# Designing a minibinder against a Bacteroidota 2Fe-2S domain

The chemical problem at this site is how to cover a small hydrophobic patch that has charged groups around it. The target, a 2Fe-2S iron-sulfur cluster binding domain-containing protein from Bacteroidota, presents methionine, leucine, proline and alanine side chains among several carboxylates and a lysine. A binder has to push water off the greasy part while leaving those charges solvated or paired.

Target sequence: MSDVRVYVEEAPGQRRELEAPTDMGLSLMELLKANEYPIQATCGGMALCATCHVEVLAGPALPEPSEDEWAMLDTLPVLHETSRLSCQIRLTPRVDGLVVRLAEVA

Starting minibinder, 88 residues: SRERRRRIRRFIRLVIRAGDRILALTVIERGRDRREKRYYIRVVAELASRRWLRRFARETRRQIRLARSRRLRRFYIFVLNNVLLYLQ

Every structure and effect described here comes from computational prediction, with no experimental confirmation.

In the starting model, binder helix 1 sets Phe11 against target Pro21, Met24, Leu26, Leu31 and Ala34, while its Arg4, Arg7 and Arg10 reach the target's acids. Binder helix 2 lies along target Leu26 and the helix carrying Glu30 and Lys33, and binder helix 3 contributes Tyr40. Each mutant is made from, and compared with, the baseline, meaning the best design so far.

1. Bottom line on Ile8 to Val, Phe11 to Ile and Leu14 to Trp: much poorer predicted binding. All three sit in helix 1, and the mutant has no reliable docked position. In the baseline, Ile8 rests on target Met24, Phe11 spans the hydrophobic patch, and Leu14 only grazes target Ala34 and Asn35. Shrinking the first two plausibly leaves the patch poorly covered, though the bulky tryptophan could also interfere. The baseline stands.

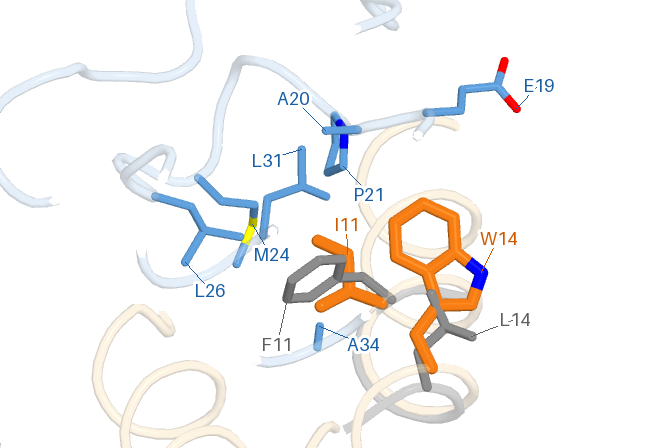
Phe11 to Ile and Leu14 to Trp near target Pro21, Met24, Leu26, Leu31 and Ala34, with old side chains gray, new ones orange and target residues blue. Here and below, any dashes link polar atoms that lie close in one sampled model; the discussion ignores those that don't recur across predictions.

2. Changing Arg4 to Glu, Leu14 to Ile and Tyr40 to His is expected to weaken binding greatly. Baseline Arg4 forms a salt bridge with target Asp23 and hydrogen bonds to its backbone, while Tyr40 leans on target Met24. The mutant cannot be placed with confidence. An acid facing Asp23 is a reasonable suspect, but histidine also offers Met24 less surface than tyrosine does. None of the edits is kept.

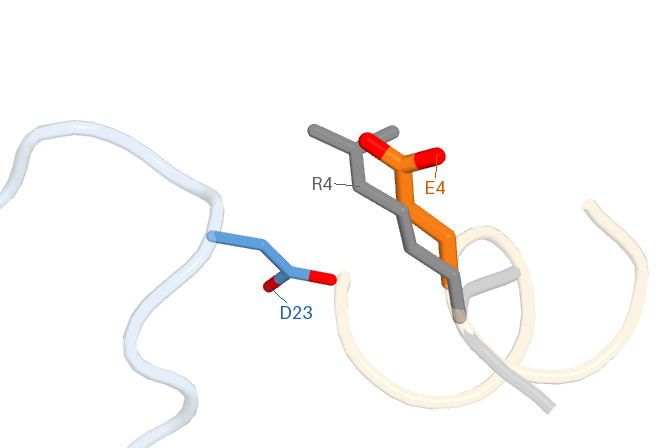
Arg4 to Glu beside target Asp23.

3. The predicted outcome of Thr26 to Ser, Arg34 to Glu and Val44 to Phe is a gain in binding to the target. In helix 2, Thr26 simply sits against target Glu30, whereas Ser26 hydrogen bonds to it, perhaps because the unbranched side chain orients its hydroxyl more freely. Binder positions 34 and 44, in helix 3, make no lasting target contact before or after, and binder Ala18 eases away from target Glu36. The hydrogen bond is the visible gain, but its effect is not isolated. All three edits enter the baseline.

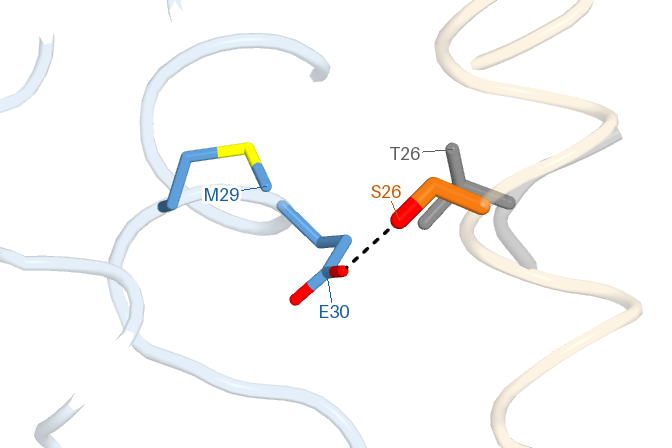
Thr26 to Ser with target Met29 and Glu30.

4. Bottom line on Ala18 to Lys, Asp20 to Glu, Arg30 to Glu and Arg71 to Tyr: far poorer computed binding. Binder Arg30 lies over target Gly25 and Leu26 and pairs with target Glu30. Its replacement loses Leu26 and puts a negative charge near that same acid, which probably outweighs a new salt bridge to target Arg90. Binder Glu20 keeps the bridge to target Lys33, binder Lys18 and Ile12 pick up target Glu36 and Met24 respectively, and position 71 stays off the interface. The mutant is dropped.

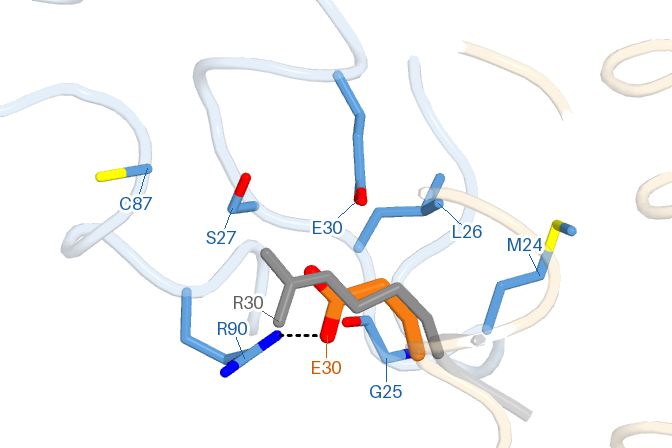
Binder Arg30 to Glu among target Gly25, Leu26, Glu30 and Arg90.

5. Together, Phe11 to Val, Leu23 to Thr, Ser26 to Trp and Arg30 to Leu are expected to weaken binding sharply. No trustworthy complex emerges, so only the old contacts offer clues. The edits remove the ring on the hydrophobic patch, shorten the leucine lying against target Glu30, Lys33 and Ala34, and take away the serine and arginine that pair with target Glu30. Any of these could matter, and the baseline is unchanged.

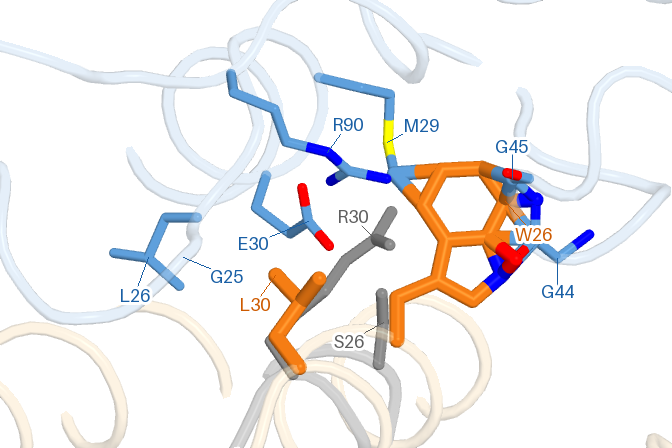
Arg30 to Leu and Ser26 to Trp near target Gly25, Leu26, Met29 and Glu30.

6. The modelled outcome of Ala18 to Gly, Arg30 to Tyr and Gly31 to Glu is a large loss of binding. Tyr30 trades the salt bridge with target Glu30 for a hydrogen bond, Gly18 just brushes target Glu36, and loop residue Glu31 finds no steady partner. Elsewhere, binder Arg4 loses its hydrogen bond to the target Asp23 backbone, Ser26 loses its bond to target Glu30, and Val27 comes off target Leu26. Such scattered losses suggest that the binder seats differently. These edits are discarded.

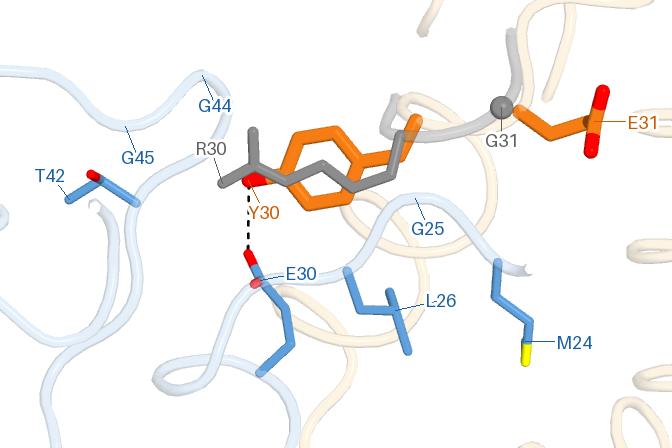
Arg30 to Tyr and Gly31 to Glu near target Met24, Gly25, Leu26 and Glu30.

7. Bottom line on Glu3 to Gly, Arg30 to Ala and Arg68 to Pro: predicted binding essentially unaffected. Binder positions 3 and 68 have no stable target contact in either form. Ala30 touches only target Gly25, giving up Leu26 and the salt bridge to Glu30. That bridge therefore looks dispensable, possibly because an exposed ion pair gains little over being solvated. The baseline keeps Arg30 and takes none of the edits.

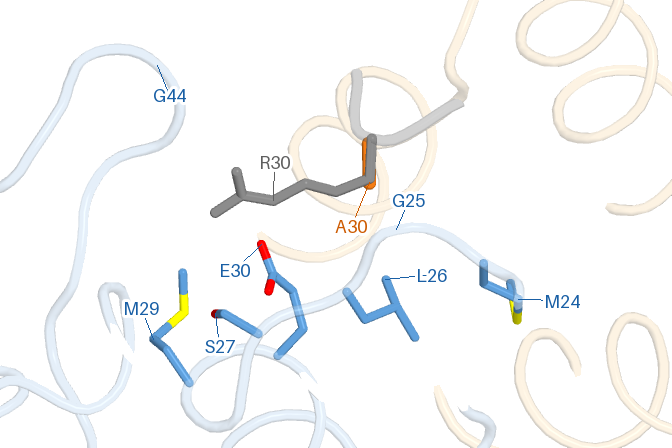
Arg30 to Ala beside target Gly25, Leu26 and Glu30.

8. The set Glu3 to Asp, Val15 to Ala, Leu23 to Ala and Arg30 to Gln is expected to weaken binding severely. The mutant's position on the target is uncertain. In the baseline, Glu3 is off the interface and Val15 barely reaches target Ala34. Since mutant 7 tolerates losing Arg30, suspicion falls on Leu23, whose cover of the target helix an alanine could hardly supply, although glutamine at 30 may carry its own cost. Nothing is carried forward.

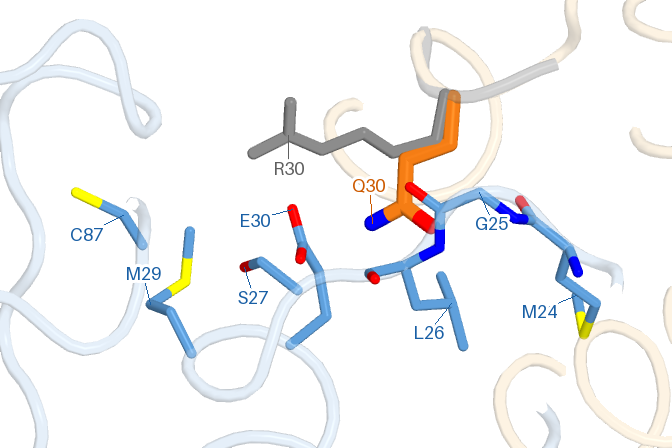
Arg30 to Gln, with the mutant laid onto the baseline pose, near target Gly25, Leu26 and Glu30.

9. The computed outcome of Val15 to Ile, Phe56 to Leu and Leu85 to Ile is a loss of binding. Ile15 skims target Ala34 just as valine does, and binder positions 56 and 85, in helices 4 and 5, stay out of steady contact. The contacts do not explain this result, and the baseline holds.

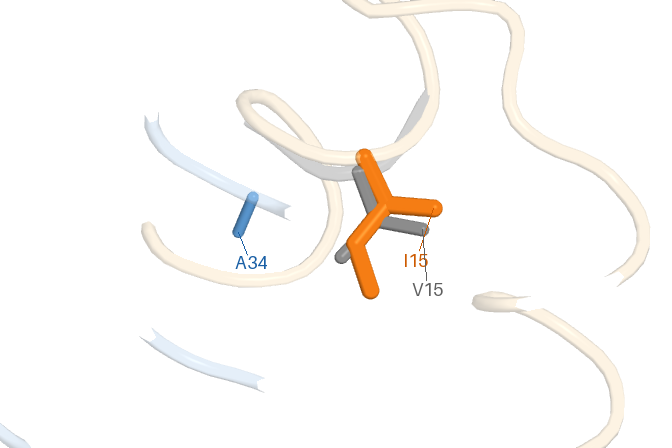
Val15 to Ile next to target Ala34.

10. Bottom line on Leu25 to Ile, Arg30 to Ala, Asp33 to Asn and Glu36 to Asp: improved predicted binding. Ala30 again gives up the salt bridge, but here its methyl group meets both target Gly25 and Leu26, a reasonable match for an uncharged stretch of loop. The other edited binder residues have no persistent target contacts. Because the same alanine appears in the neutral mutant 7, it cannot simply take the credit, and the accompanying edits in either mutant may act through the binder's own structure. All four join the baseline.

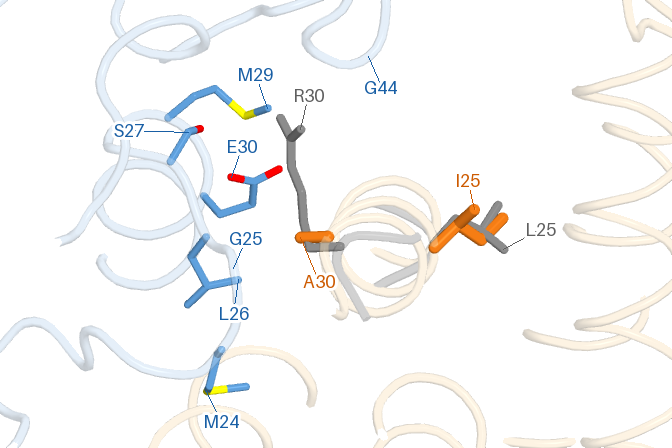
Arg30 to Ala and Leu25 to Ile with target Gly25, Leu26 and Glu30.

11. Changing Glu3 to Asp, Arg4 to Leu and Tyr40 to Leu is expected to weaken binding by a wide margin. Leu4 cannot reproduce arginine's salt bridge or hydrogen bond with target Asp23 and settles on target Met1 instead. Tyr40, which in this baseline both presses on target Met24 and hydrogen bonds to its backbone, becomes a leucine that scarcely reaches it. Binder position 3 grazes Met1 either way. The likely cause is a looser hold on the target's Asp23 and Met24 loop, which a new bridge from binder Arg10 to target Asp3 does not offset. The edits are rejected.

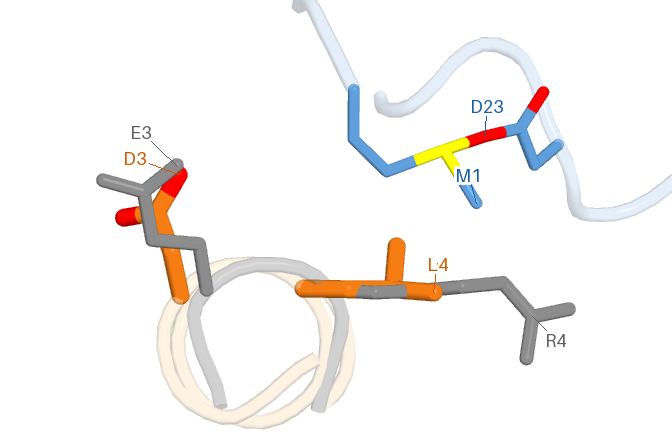
Arg4 to Leu and Glu3 to Asp near target Met1 and Asp23.

12. The predicted outcome of Glu29 to Ala, Arg55 to Glu and Arg74 to Glu is no real change in binding. These residues, in helices 2, 4 and 5, make no steady target contact before or after. The binder becomes less positive at no evident cost, which suggests that where its charges sit matters more than their total. The baseline stays as it is.

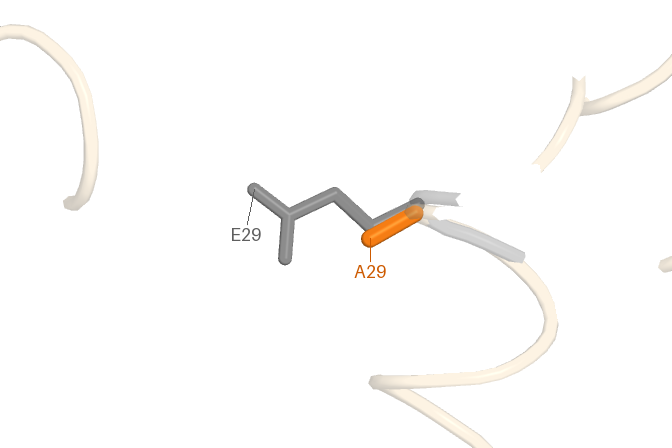
Glu29 to Ala, with no target residue close enough to be drawn.

13. Bottom line on Arg4 to His, Arg7 to Lys and Ala18 to His: poorer modelled binding. His4 touches target Met1 and Asp23 but makes neither the salt bridge nor the backbone hydrogen bond. Lys7 preserves the bridge to target Asp3, while its packing moves from target Ser2 and Asp3 to Met1. His18 gains contact with target Lys33, including a backbone hydrogen bond. A short, mostly neutral histidine is probably a poor substitute for Arg4, though the lysine may contribute. This set is not kept.

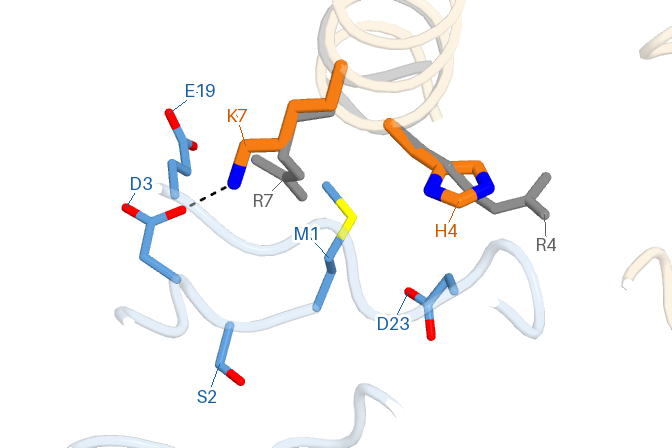
Arg7 to Lys and Arg4 to His among target Met1, Ser2, Asp3 and Asp23.

14. The combination of Ile8 to Val, Asp20 to Glu and Leu72 to Ile is expected to leave binding about as is. Each conservative replacement keeps its target partner: Met24 for Val8, Lys33 for Glu20 and Met46 for Ile72. Binder Val27 and Glu29 add contacts with target Glu30 and Met46 respectively, to no clear benefit. Valine being tolerated here points to the edits at 11 or 14 as the trouble in mutant 1. The baseline is retained.

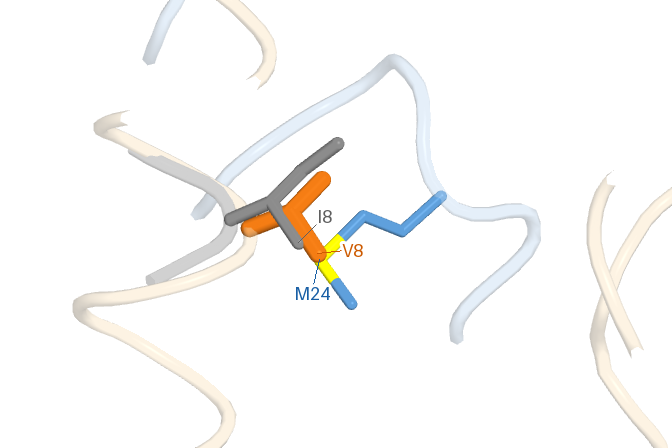
Ile8 to Val against target Met24.

15. The computed outcome of Arg7 to Tyr, Asp20 to Tyr and Ala30 to Val is a large loss of binding. There is no dependable bound structure to inspect. Neutral tyrosines cannot replace the salt bridges from Arg7 to target Asp3 and from Asp20 to target Lys33, and a branched valine may fit awkwardly against target Gly25 and Leu26. These effects cannot be separated, and all three edits are dropped.

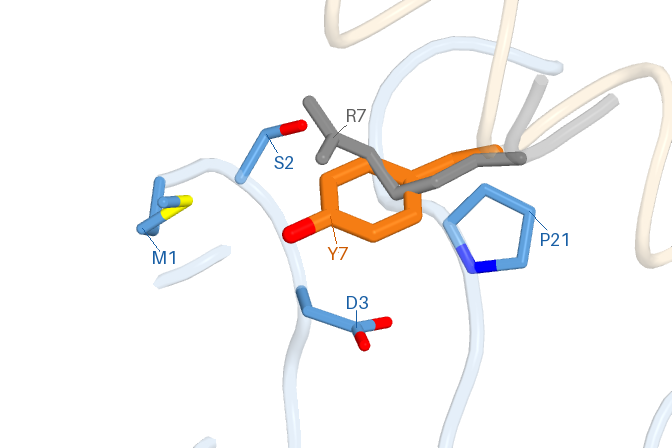
Arg7 to Tyr near target Met1, Ser2, Asp3 and Pro21.

16. Bottom line on Arg4 to Gly, Gly31 to Phe and Tyr40 to Leu: much poorer predicted binding. The model finds no convincing way to dock this mutant. As in mutant 11, the side chains that hold target Asp23 and Met24 go together. Glycine may also fray helix 1, and phenylalanine adds bulk where the binder loop passes just within reach of Met24. The baseline does not move.

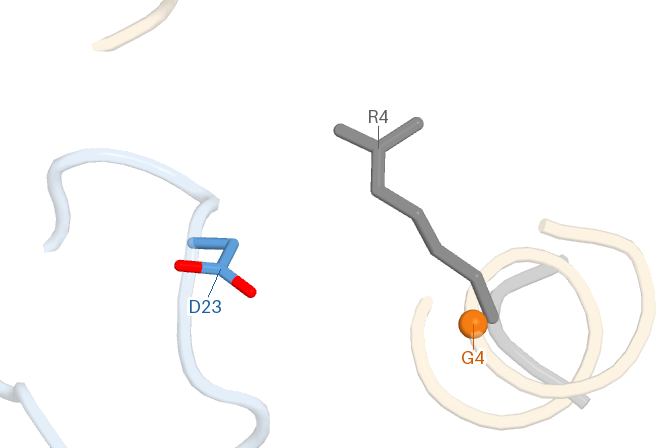
Arg4 to Gly opposite target Asp23.

17. Changing Arg4 to His, Phe11 to Ser, Leu23 to Arg and Ala30 to Met is expected to weaken binding drastically. The predicted complex is too uncertain to read. Serine is small and polar where Phe11 covers the hydrophobic patch, and arginine at 23 would bring positive charge toward target Lys33. Arg4's pairing with target Asp23 goes as well, and methionine needs more room by target Gly25. No single edit can be blamed, and none is kept.

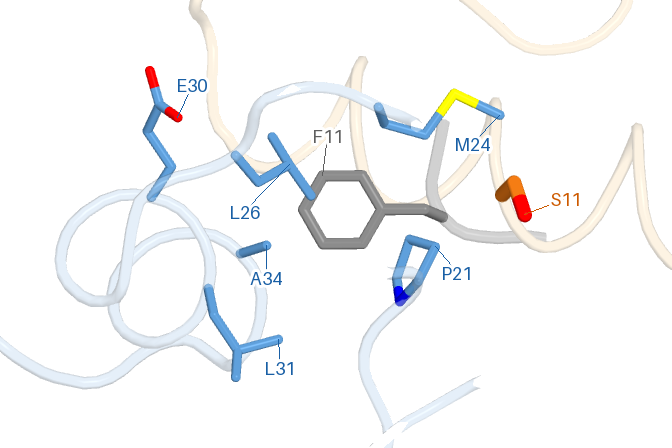
Phe11 to Ser over target Pro21, Met24, Leu26, Leu31 and Ala34.

18. The modelled outcome of Arg4 to Met, Phe11 to Tyr, Leu23 to Asn and Arg32 to Ile is a large loss of binding. The mutant lacks a well-defined docking. Tyrosine keeps the ring but might bury a hydroxyl among nonpolar target side chains. This is no clean test of that idea, since Arg4's charge and Leu23's hydrophobic surface vanish too. Baseline Arg32 only skirts target Asp23 and Gly25. The mutant is set aside.

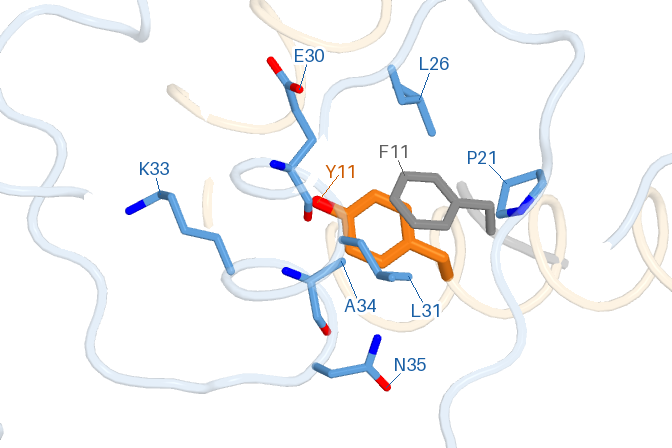
Phe11 to Tyr, with the mutant laid onto the baseline pose, near target Pro21, Leu26, Leu31 and Ala34.

19. Bottom line on Leu23 to Tyr, Ala30 to Asn and Arg71 to Trp: far poorer predicted binding. No reliable arrangement of the two chains results. Leu23 fits against target Glu30, Lys33 and Ala34, where a rigid ring may be too large, and asparagine would put a polar amide by target Leu26. Baseline Arg71 has no steady target contact, so the first two edits are the likelier causes. The baseline remains.

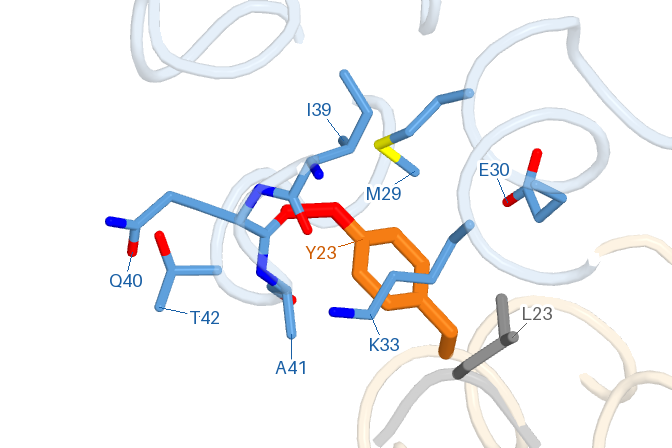
Leu23 to Tyr near target Met29, Glu30 and Lys33.

The best design overall is mutant 10, which has a confidently modelled interface and is predicted to bind better than the start. It carries Thr26 to Ser, Arg34 to Glu and Val44 to Phe from mutant 3, plus Leu25 to Ile, Arg30 to Ala, Asp33 to Asn and Glu36 to Asp.

Final sequence: SRERRRRIRRFIRLVIRAGDRILAISVIEAGRNERDKRYYIRVFAELASRRWLRRFARETRRQIRLARSRRLRRFYIFVLNNVLLYLQ

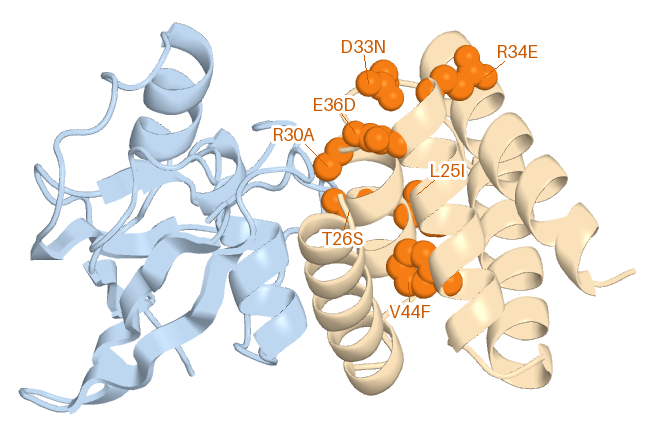
The whole final complex, with the target pale blue, the binder pale orange and side chains that differ from the start as orange spheres.

As for what this target wants, the predictions favor a hydrophobic center, with the caveat that every mutant combines several edits. Binder Phe11 covers the patch around target Leu26 and Leu31, and Leu23 lies on the target helix. Every mutant that changes either fares far worse. Aliphatic side chains at binder positions 8, 27 and 72 extend the cover to target Met24, Leu26 and Met46, with conservative swaps tolerated at 8 and 72.

Around that center, the predictions favor matched polar partners. Binder Arg4 and Tyr40 hold target Asp23 and Met24, backbone included. Binder Arg7 and Arg10 meet target Asp3 and Glu19, either Asp or Glu at 20 pairs with target Lys33, and Ser26 offers a hydroxyl to target Glu30. At binder position 30, alanine and arginine both serve, while the other residues tried appear only in mutants with much weaker predicted binding. The changes to avoid are shrinking Phe11 or Leu23 or making them polar, replacing Arg4 or Tyr40, removing the charges at 7 and 20 together, and facing target Asp23 or Glu30 with another acid.